Q: Which surface of the target does this nanobody cover? The target is an HTH crp-type domain-containing protein from an unclassified Synechococcus, possibly just one domain of it.

Target sequence: MSIQVIDGFIRLSAHHGDQIPETTLALMSPMEGGGFLHPKTCNLQLEALSETTLTIQYGQELISQQDDFLTEWLMALHVVRHPVKAEERLFNLLKLLVYRLGRRTREGCTLSFLLSHSRLAEIIGTTRSTVSRSMGKLRENGFISIEESKGLLTIKD

Starting nanobody: EVQLVESGGGLVQPGGSLRLSCAASGRSLTGDVMAWFRQAPGQEREFVAGINPQGTARLYADSVRGRFTNSRDNSKNTLYLQMNSLRAEDTAVYYCAAVRASGGIFSVGEGAYDYWGQGTLVTVSS

Predicted structure:
């Protein structure tokens, strides 16, 4: 299977049925995509993070040793979960997101979409309420800014 | 009970157009991911197009990119597939599928869809 994002942002996840929580595998943009094996033990799911158009191509001939983007995402998400404190995990995730999916602005690096606090909690392994408090602290202390009406998150230099 | 009924299939010449409809009944599917699949004779069923509940994300098989457009009308509980520039390889039975989704999530594998129509035949004759 090969996935190419034409426009927008997409979240790739694994769904194992009702008893196993959905697990985020990668976030994708027009600059990131490629071939990978579809796991036999789960269903892959796509969630639009913005207005999105994408293509899918099936077939084993599309699988190559150059599909490192998913491996890099899995490793990066694993590293993000390493710190004991949830606030550190959250800020590390936000830095990863702006690094991979954001763009440079005058004030710093800006992400063009917002993940819900529930989604952030799933990715870093904590509760929504913990994410809400940690987001508040990061914002209050000047590490991030959020323009909710425009769906923008900026990490300041 | 959810029922999906496809319509709009038929015989068309190469380069022609068709519009498929999938009418849903039994409950509102406004919270569902909906998709089109197709199966040619002697082949496995393949994904064609998908759309999230809000209609803000559209997913296409690469083979139909730029030629097919899916859409939904939640007020009519109906999914559409506009097929343009049809080719002989588009000949297949086209199936509508649905699954309840949270937050605009949609699945790409046929095994993730709970409800299926009986299909409508599209024949592209050269």
């Amino acid at each position: 299977m090969s996935i190419q994002v034409i426009d927008g942002f997409i979240r790739l996840s694994a769904h194992h049925g009702d008893q196993i929580p959905e697990t985020t595998l990668a976030l994708m943009s027009p600059m990131e995509g490629g071939g990978f094996l579809h796991p036999k033990t789960c269903n892959l799911q796509l969630e639009a993070l913005s207005e999105t158009t994408l293509t899918i191509q099936y077939g084993q001939e599309l699988i190559s040793q150059q599909d490192d983007f998913l491996t890099e995402w899995l490793m990066a998400l694993h590293v993000v979960r390493h710190p004991v404190k949830a606030e550190e995990r959250l800020f590390n995730l936000l830095k990863l997101l702006v690094y991979r999916l954001g763009r440079r602005t005058r004030e710093g690096c800006t992400l063009s979409f917002l993940l819900s606090h529930s989604r952030l909690a799933e990715i870093i392994g904590t509760t929504r309420s913990t994410v809400s408090r940690s987001m508040g602290k990061l914002r209050e202390n000047g590490f991030i800014s959020i323009e909710e009406s425009k769906g923008l998150l900026t990490i300041k230099d | 009970e959810v029922q999906l009924v496809e319509s709009g299939g038929g015989l068309v010449q190469p380069g022609g157009s068709l519009r498929l409809s999938c009418a849903a009944s039994g409950r509102s599917l406004t919270g569902d991911v909906m998709a089109w699949f197709r199966q040619a004779p002697g082949q496995e069923r393949e994904f064609v197009a998908g759309i999230n509940p809000q209609g803000t994300a559209r997913l296409y098989a690469d083979s139909v990119r730029g030629r097919f457009t899916n859409s939904r009308d939640n007020s009519k509980n109906t999914l559409y597939l506009q097929m343009n520039s049809l080719r002989a390889e588009d000949t297949a039975v086209y199936y509508c599928a649905a699954v309840r989704a949270s937050g605009g999530i949609f699945s790409v594998g046929e095994g993730a869809y709970d409800y299926w129509g009986q299909g409508t035949l599209v024949t592209v004759s050269s």

A: It covers mainly beta strands. The binder's Thr56 and Arg58 in CDR2, with framework residues Tyr60 and Asp62, form backbone hydrogen bonds along the target strand running from Thr52 to Ile56. CDR3 lies over the target's Gln45, Leu46 and Glu47. Numbering is sequential along each chain, with no antibody scheme applied. All structures and binding effects here are computed, and none is measured experimentally.

Q: What happens with I105L and A112T, both in CDR3?

A: The mutant ranks lower than the starting design, which remains the parent sequence, the best so far. The binder's Ile105 rests against the target's Gln45 and Glu47, while Ala112 has no lasting contact. The mutant cannot be placed reliably, so neither substitution can be singled out.

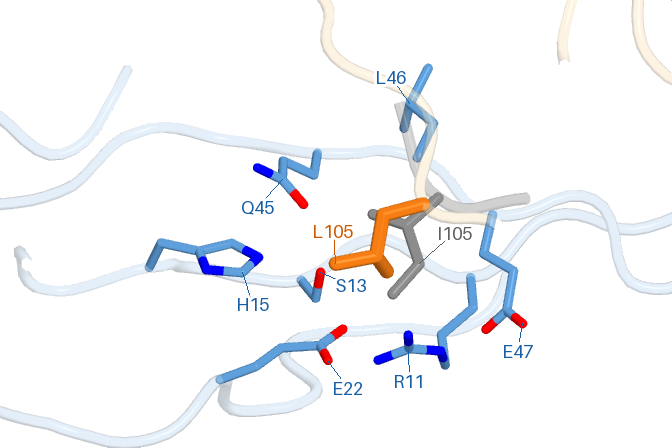
I105L is shown near target Gln45 and Glu47, with the old side chain gray, the new one orange and target residues blue. In every panel, a dashed line is a polar contact in that particular model; the description keeps to bonds found in a majority of the models.

Q: And R58G with L59P, in CDR2?

A: Computed binding goes down. Arg58 bonds to the backbone of target Thr52 and Leu54, and Leu59 touches target Leu46, Leu54 and Ile56. The new contacts are uncertain, but glycine is flexible and proline lacks a backbone hydrogen-bond donor, so either might disturb strand pairing.

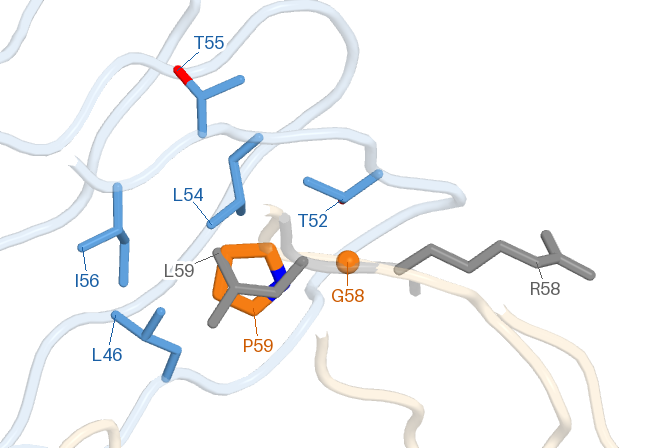
R58G and L59P are overlaid on the parent's pose beside target Leu46, Thr52, Leu54 and Ile56.

Q: How about T56K in CDR2 with G104A in CDR3?

A: Predicted binding is about the same, so the parent sequence stays. Thr56 holds target Thr52 through its backbone, and Gly104 only grazes target Leu46, Glu47 and Ala48. With the mutant's placement unclear, contacts cannot explain the tie.

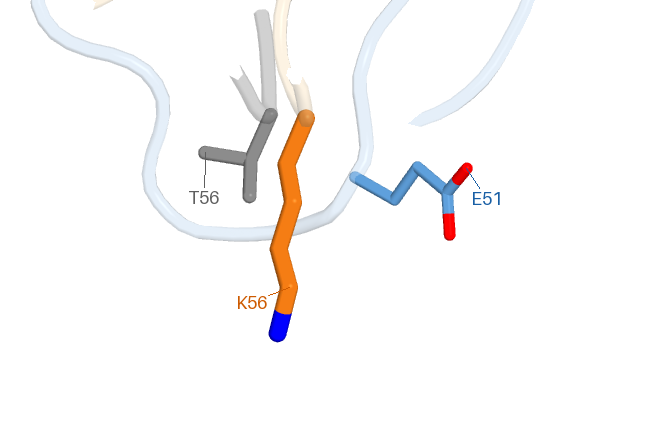
T56K is shown with target Glu51.

Q: What does I105R do?

A: It is expected to enhance affinity, and this mutant becomes the parent sequence. Isoleucine lies against target Gln45 and Glu47; arginine keeps the Gln45 contact and forms a salt bridge with target Glu22. It also approaches the target's positively charged Arg11 and Arg119, but the new attraction seems to outweigh that repulsion.

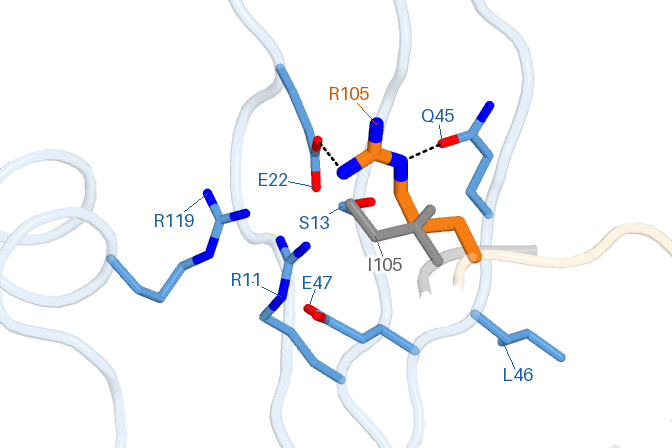
I105R is shown among target Arg11, Glu22, Gln45, Glu47 and Arg119.

Q: With Arg105 in place, what about T56S?

A: Computed binding holds level, and threonine stays. Both residues make the same backbone hydrogen bond with target Thr52, which suggests that threonine's extra methyl group contributes little.

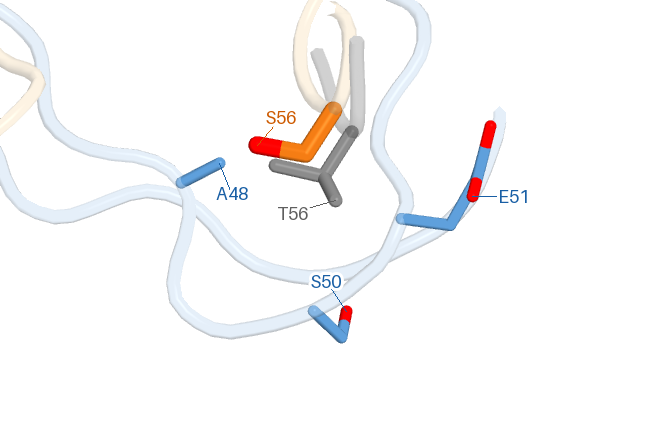
T56S appears beside target Ala48, Ser50 and Glu51.

Q: How does V108L, in CDR3, compare?

A: It ranks about level with the parent sequence and is not kept. Valine touches target Ile56 and makes a backbone hydrogen bond to target Tyr58. Leucine reaches target Met1 and Leu46 as well, but that bond disappears, as does the contact of binder Leu59 with target Thr55. The gains and losses may cancel.

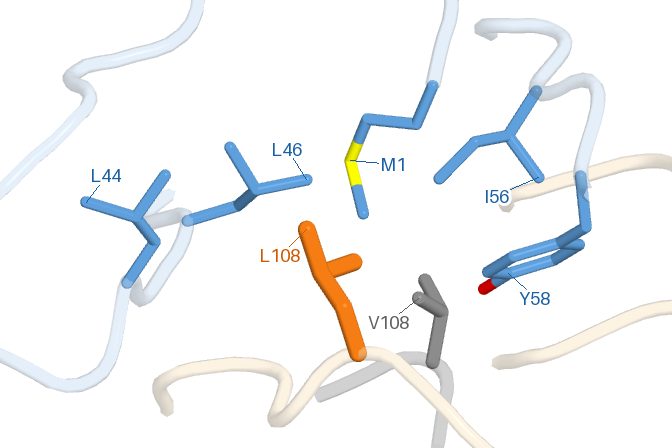
V108L is shown among target Met1, Leu46, Ile56 and Tyr58.

Q: And V108S?

A: This mutant is predicted to bind far worse. It has no dependable modelled position, but a small, polar serine is probably a poor replacement for valine against the target's hydrophobic Ile56.

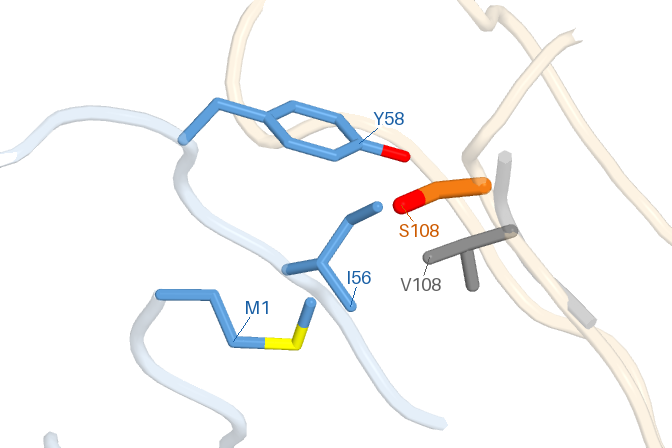
V108S is superimposed on the parent's pose near target Met1, Ile56 and Tyr58.

Q: What comes of combining R58F and R105H?

A: The pair is predicted to destabilize the complex greatly. In the parent sequence, Arg58 forms a salt bridge with target Glu51, and Arg105 with target Glu22. Phenylalanine is uncharged and histidine mostly so, which could cost those bridges, though the new arrangement is unresolved and the effects cannot be separated here.

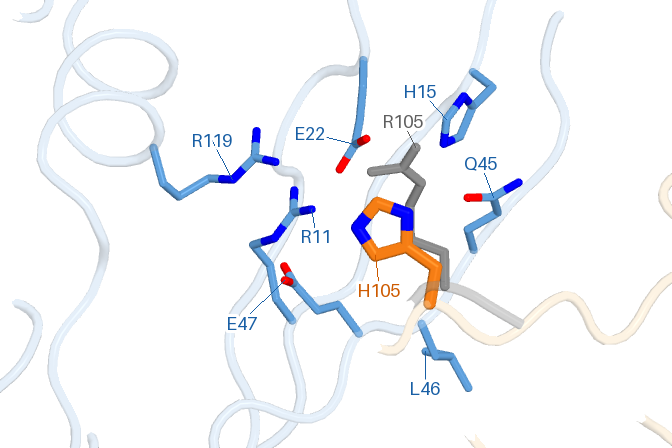
R105H is shown with target Arg11, Glu22, Gln45 and Arg119.

Q: What about G55P in CDR2 with F106Y in CDR3?

A: Expected affinity hardly changes, and neither is adopted. Position 55 has no persistent target contact either way. Tyr106 keeps phenylalanine's backbone bond to target Leu46, but now leans on target Glu47 and Ala48 in place of Leu46. The binder also shifts, with its Tyr60 replacing Thr56 as a backbone partner of target Thr52, so a similar rank hides a different fit.

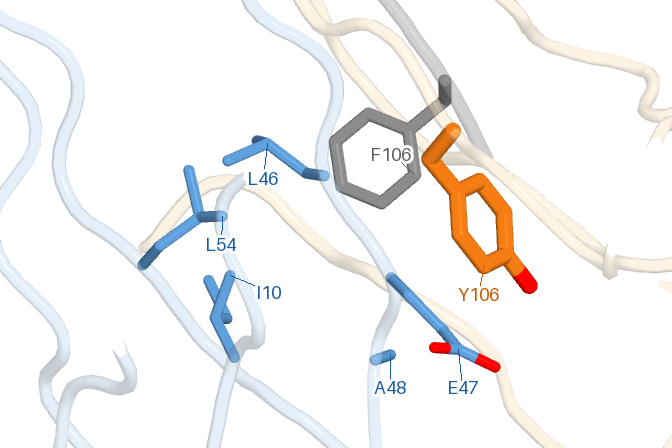
F106Y appears near target Leu46, Glu47 and Ala48.

Q: How do R105P and V108M fare together?

A: Computed binding falls steeply. Proline cannot reproduce the Arg105 salt bridge to target Glu22 and may constrain CDR3, while methionine puts a longer chain where valine meets target Ile56. No trustworthy structure shows which matters more.

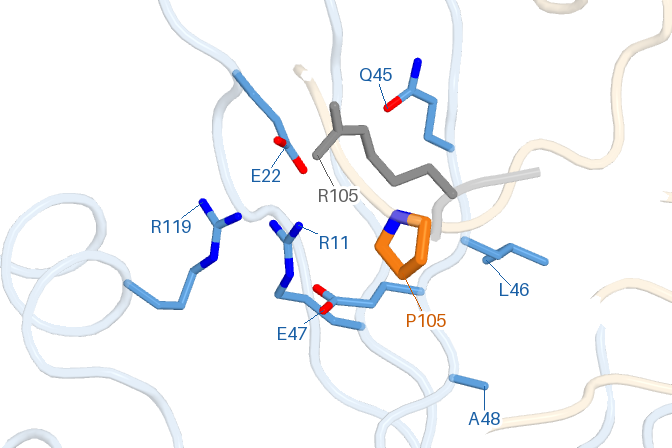
R105P is shown near target Glu22, Gln45 and Glu47.

Q: What does R58T do alone?

A: It ranks far lower. Arg58 combines backbone bonds to target Thr52 and Leu54 with the bridge to target Glu51. Threonine generally suits strands, so the loss of arginine's charge and reach is a plausible cause, although the mutant's contacts are unknown.

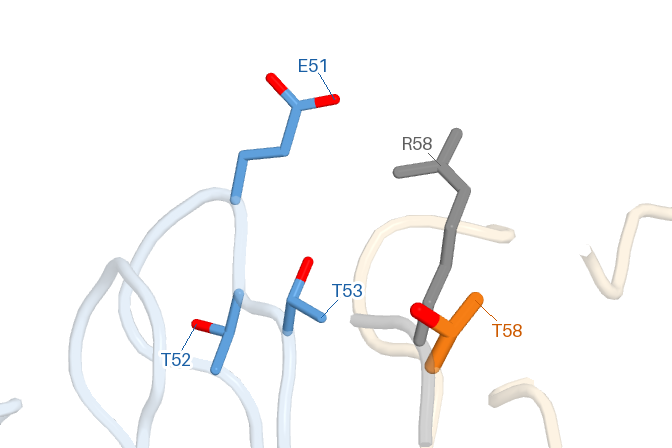
R58T is shown beside target Glu51, Thr52 and Thr53.

Q: And T56Y with the CDR3 substitution G103S?

A: Together they are expected to reduce affinity. Thr56 pairs with the backbone of target Thr52, and Gly103 just brushes target Glu47. Added bulk or lost loop flexibility might be responsible, but the mutant is too uncertainly positioned to tell.

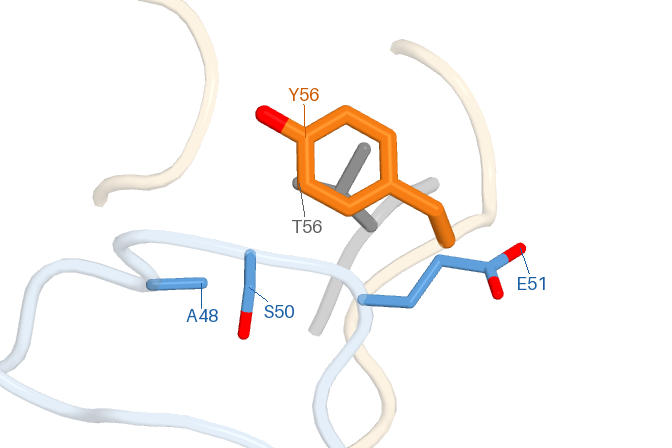
T56Y appears with target Ala48, Ser50 and Glu51.

Q: What is the result of R58E with L59N?

A: The mutant is predicted to bind much worse. Glutamate could repel target Glu51, which arginine attracts, and polar asparagine replaces a leucine lying against target Leu54, Thr55 and Ile56. Both explanations are inferences from the parent, since no convincing bound arrangement emerges.

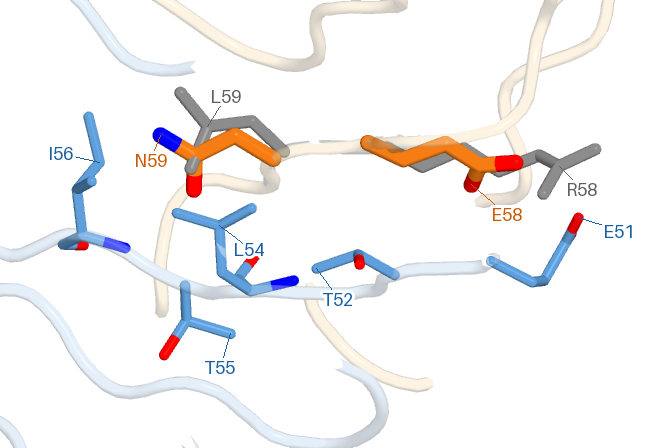
R58E and L59N are laid onto the parent's pose beside target Glu51, Leu54, Thr55 and Ile56.

Q: What about R58F by itself?

A: It is predicted to destabilize the complex severely, so a large loss does not require the R105H it was paired with earlier. Its contacts are unclear, but like threonine, phenylalanine cannot form a salt bridge with target Glu51. Bulk alone apparently does not replace arginine.

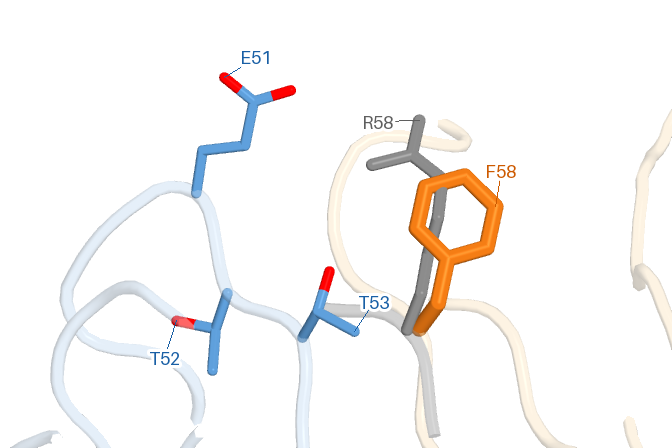
R58F is shown next to target Glu51, Thr52 and Thr53.

Q: What happens with A57L in CDR2 and G109D in CDR3?

A: Computed binding goes up sharply, and both join I105R in the parent sequence. Ala57 only skims target Ala48 and Thr52, whereas leucine settles against target Ile10, Leu46, Thr52 and Leu54, a largely hydrophobic patch. Position 109 goes from no stable contact to a faint one with target Asn43.

Elsewhere, Arg105 gains a salt bridge with target Glu47 and Val108 a backbone bond with target Leu44, while Leu59 loses touch with target Thr55. Filling the hydrophobic patch is an appealing explanation, but neither substitution is tested alone, so the credit belongs to the pair.

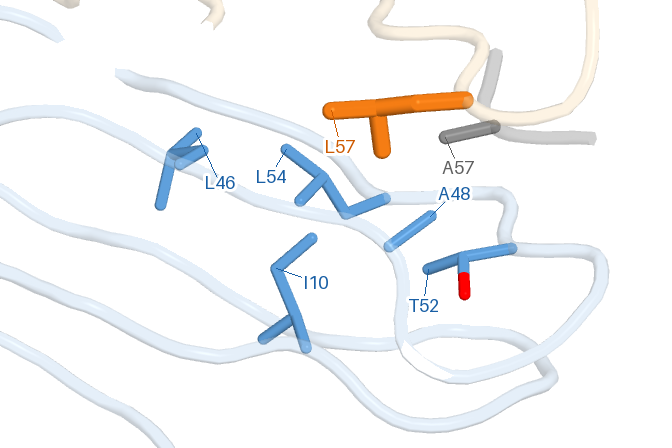
A57L is shown among target Ile10, Leu46, Ala48, Thr52 and Leu54.

Q: On that parent sequence, how does G104Y fare?

A: It is expected to reduce affinity greatly. Gly104 has no regular contact, and tyrosine makes only glancing ones with target Glu47 and Ala48. The binder shifts: although new backbone bonds form, Thr56 loses its bond to target Thr52, and Leu57 leaves target Ile10 and Leu46 and touches Ser50. The loop may be unable to accommodate the large ring without moving the interface.

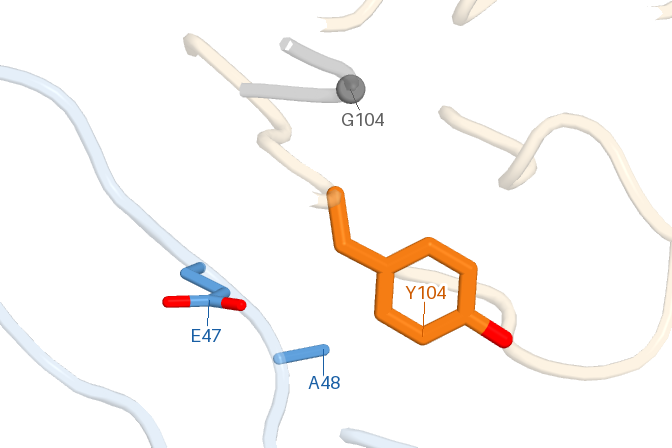
G104Y appears beside target Glu47 and Ala48.

Q: And R58Y?

A: It ranks lower, so arginine stays. Tyrosine preserves the backbone bonds to target Thr52 and Leu54 and adds contact with target Thr53, but Arg105 loses its packing and salt bridge with target Glu47. That indirect loss may be the cost. Arg58 shows no bridge to target Glu51 in this parent, so that bridge cannot be the whole reason arginine is preferred.

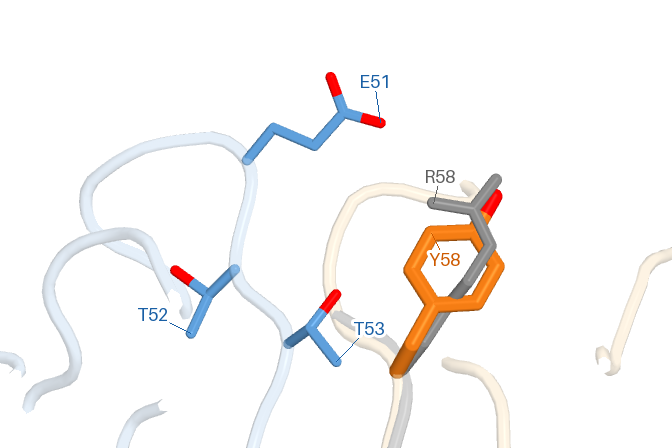
R58Y is shown with target Glu51, Thr52 and Thr53.

Q: Which design comes out best overall?

A: The one carrying A57L, I105R and G109D. It is predicted to bind far better than the starting nanobody, and its interface is modelled with confidence.

Final sequence: EVQLVESGGGLVQPGGSLRLSCAASGRSLTGDVMAWFRQAPGQEREFVAGINPQGTLRLYADSVRGRFTNSRDNSKNTLYLQMNSLRAEDTAVYYCAAVRASGGRFSVDEGAYDYWGQGTLVTVSS

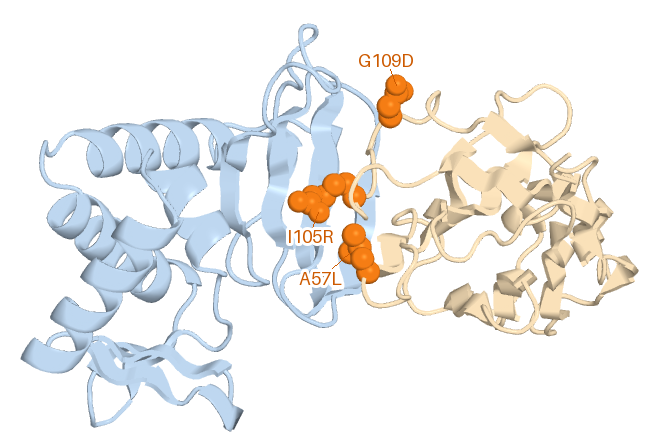
The whole final complex is shown with the target pale blue, the binder pale orange, and the A57L, I105R and G109D side chains as orange spheres.

Q: What does this target want from a binder?

A: The predictions favor backbone pairing of binder positions 56, 58 and 60 with the target's Thr52, Leu54 and Ile56, backed by hydrophobic side chains. Leu57, favored together with Asp109, covers target Ile10, Leu46 and Leu54, and Leu59 also meets Leu54. Val108 sits against target Met1, Leu44, Leu46 and Ile56, while Phe106 bonds to the backbone of target Leu46. Arginine is the preferred residue among those tried at binder position 58, and also at 105, where it reaches target Glu22 and Glu47.

On the earlier parent sequence, the binder tolerates serine at 56 and leucine at 108 without predicted gain. The predictions argue against replacing Arg58, putting a small polar residue such as serine at 108, or placing bulky tyrosine at 104. Replacing Leu59 or Arg105 also looks unfavorable, though that evidence comes only from double mutants.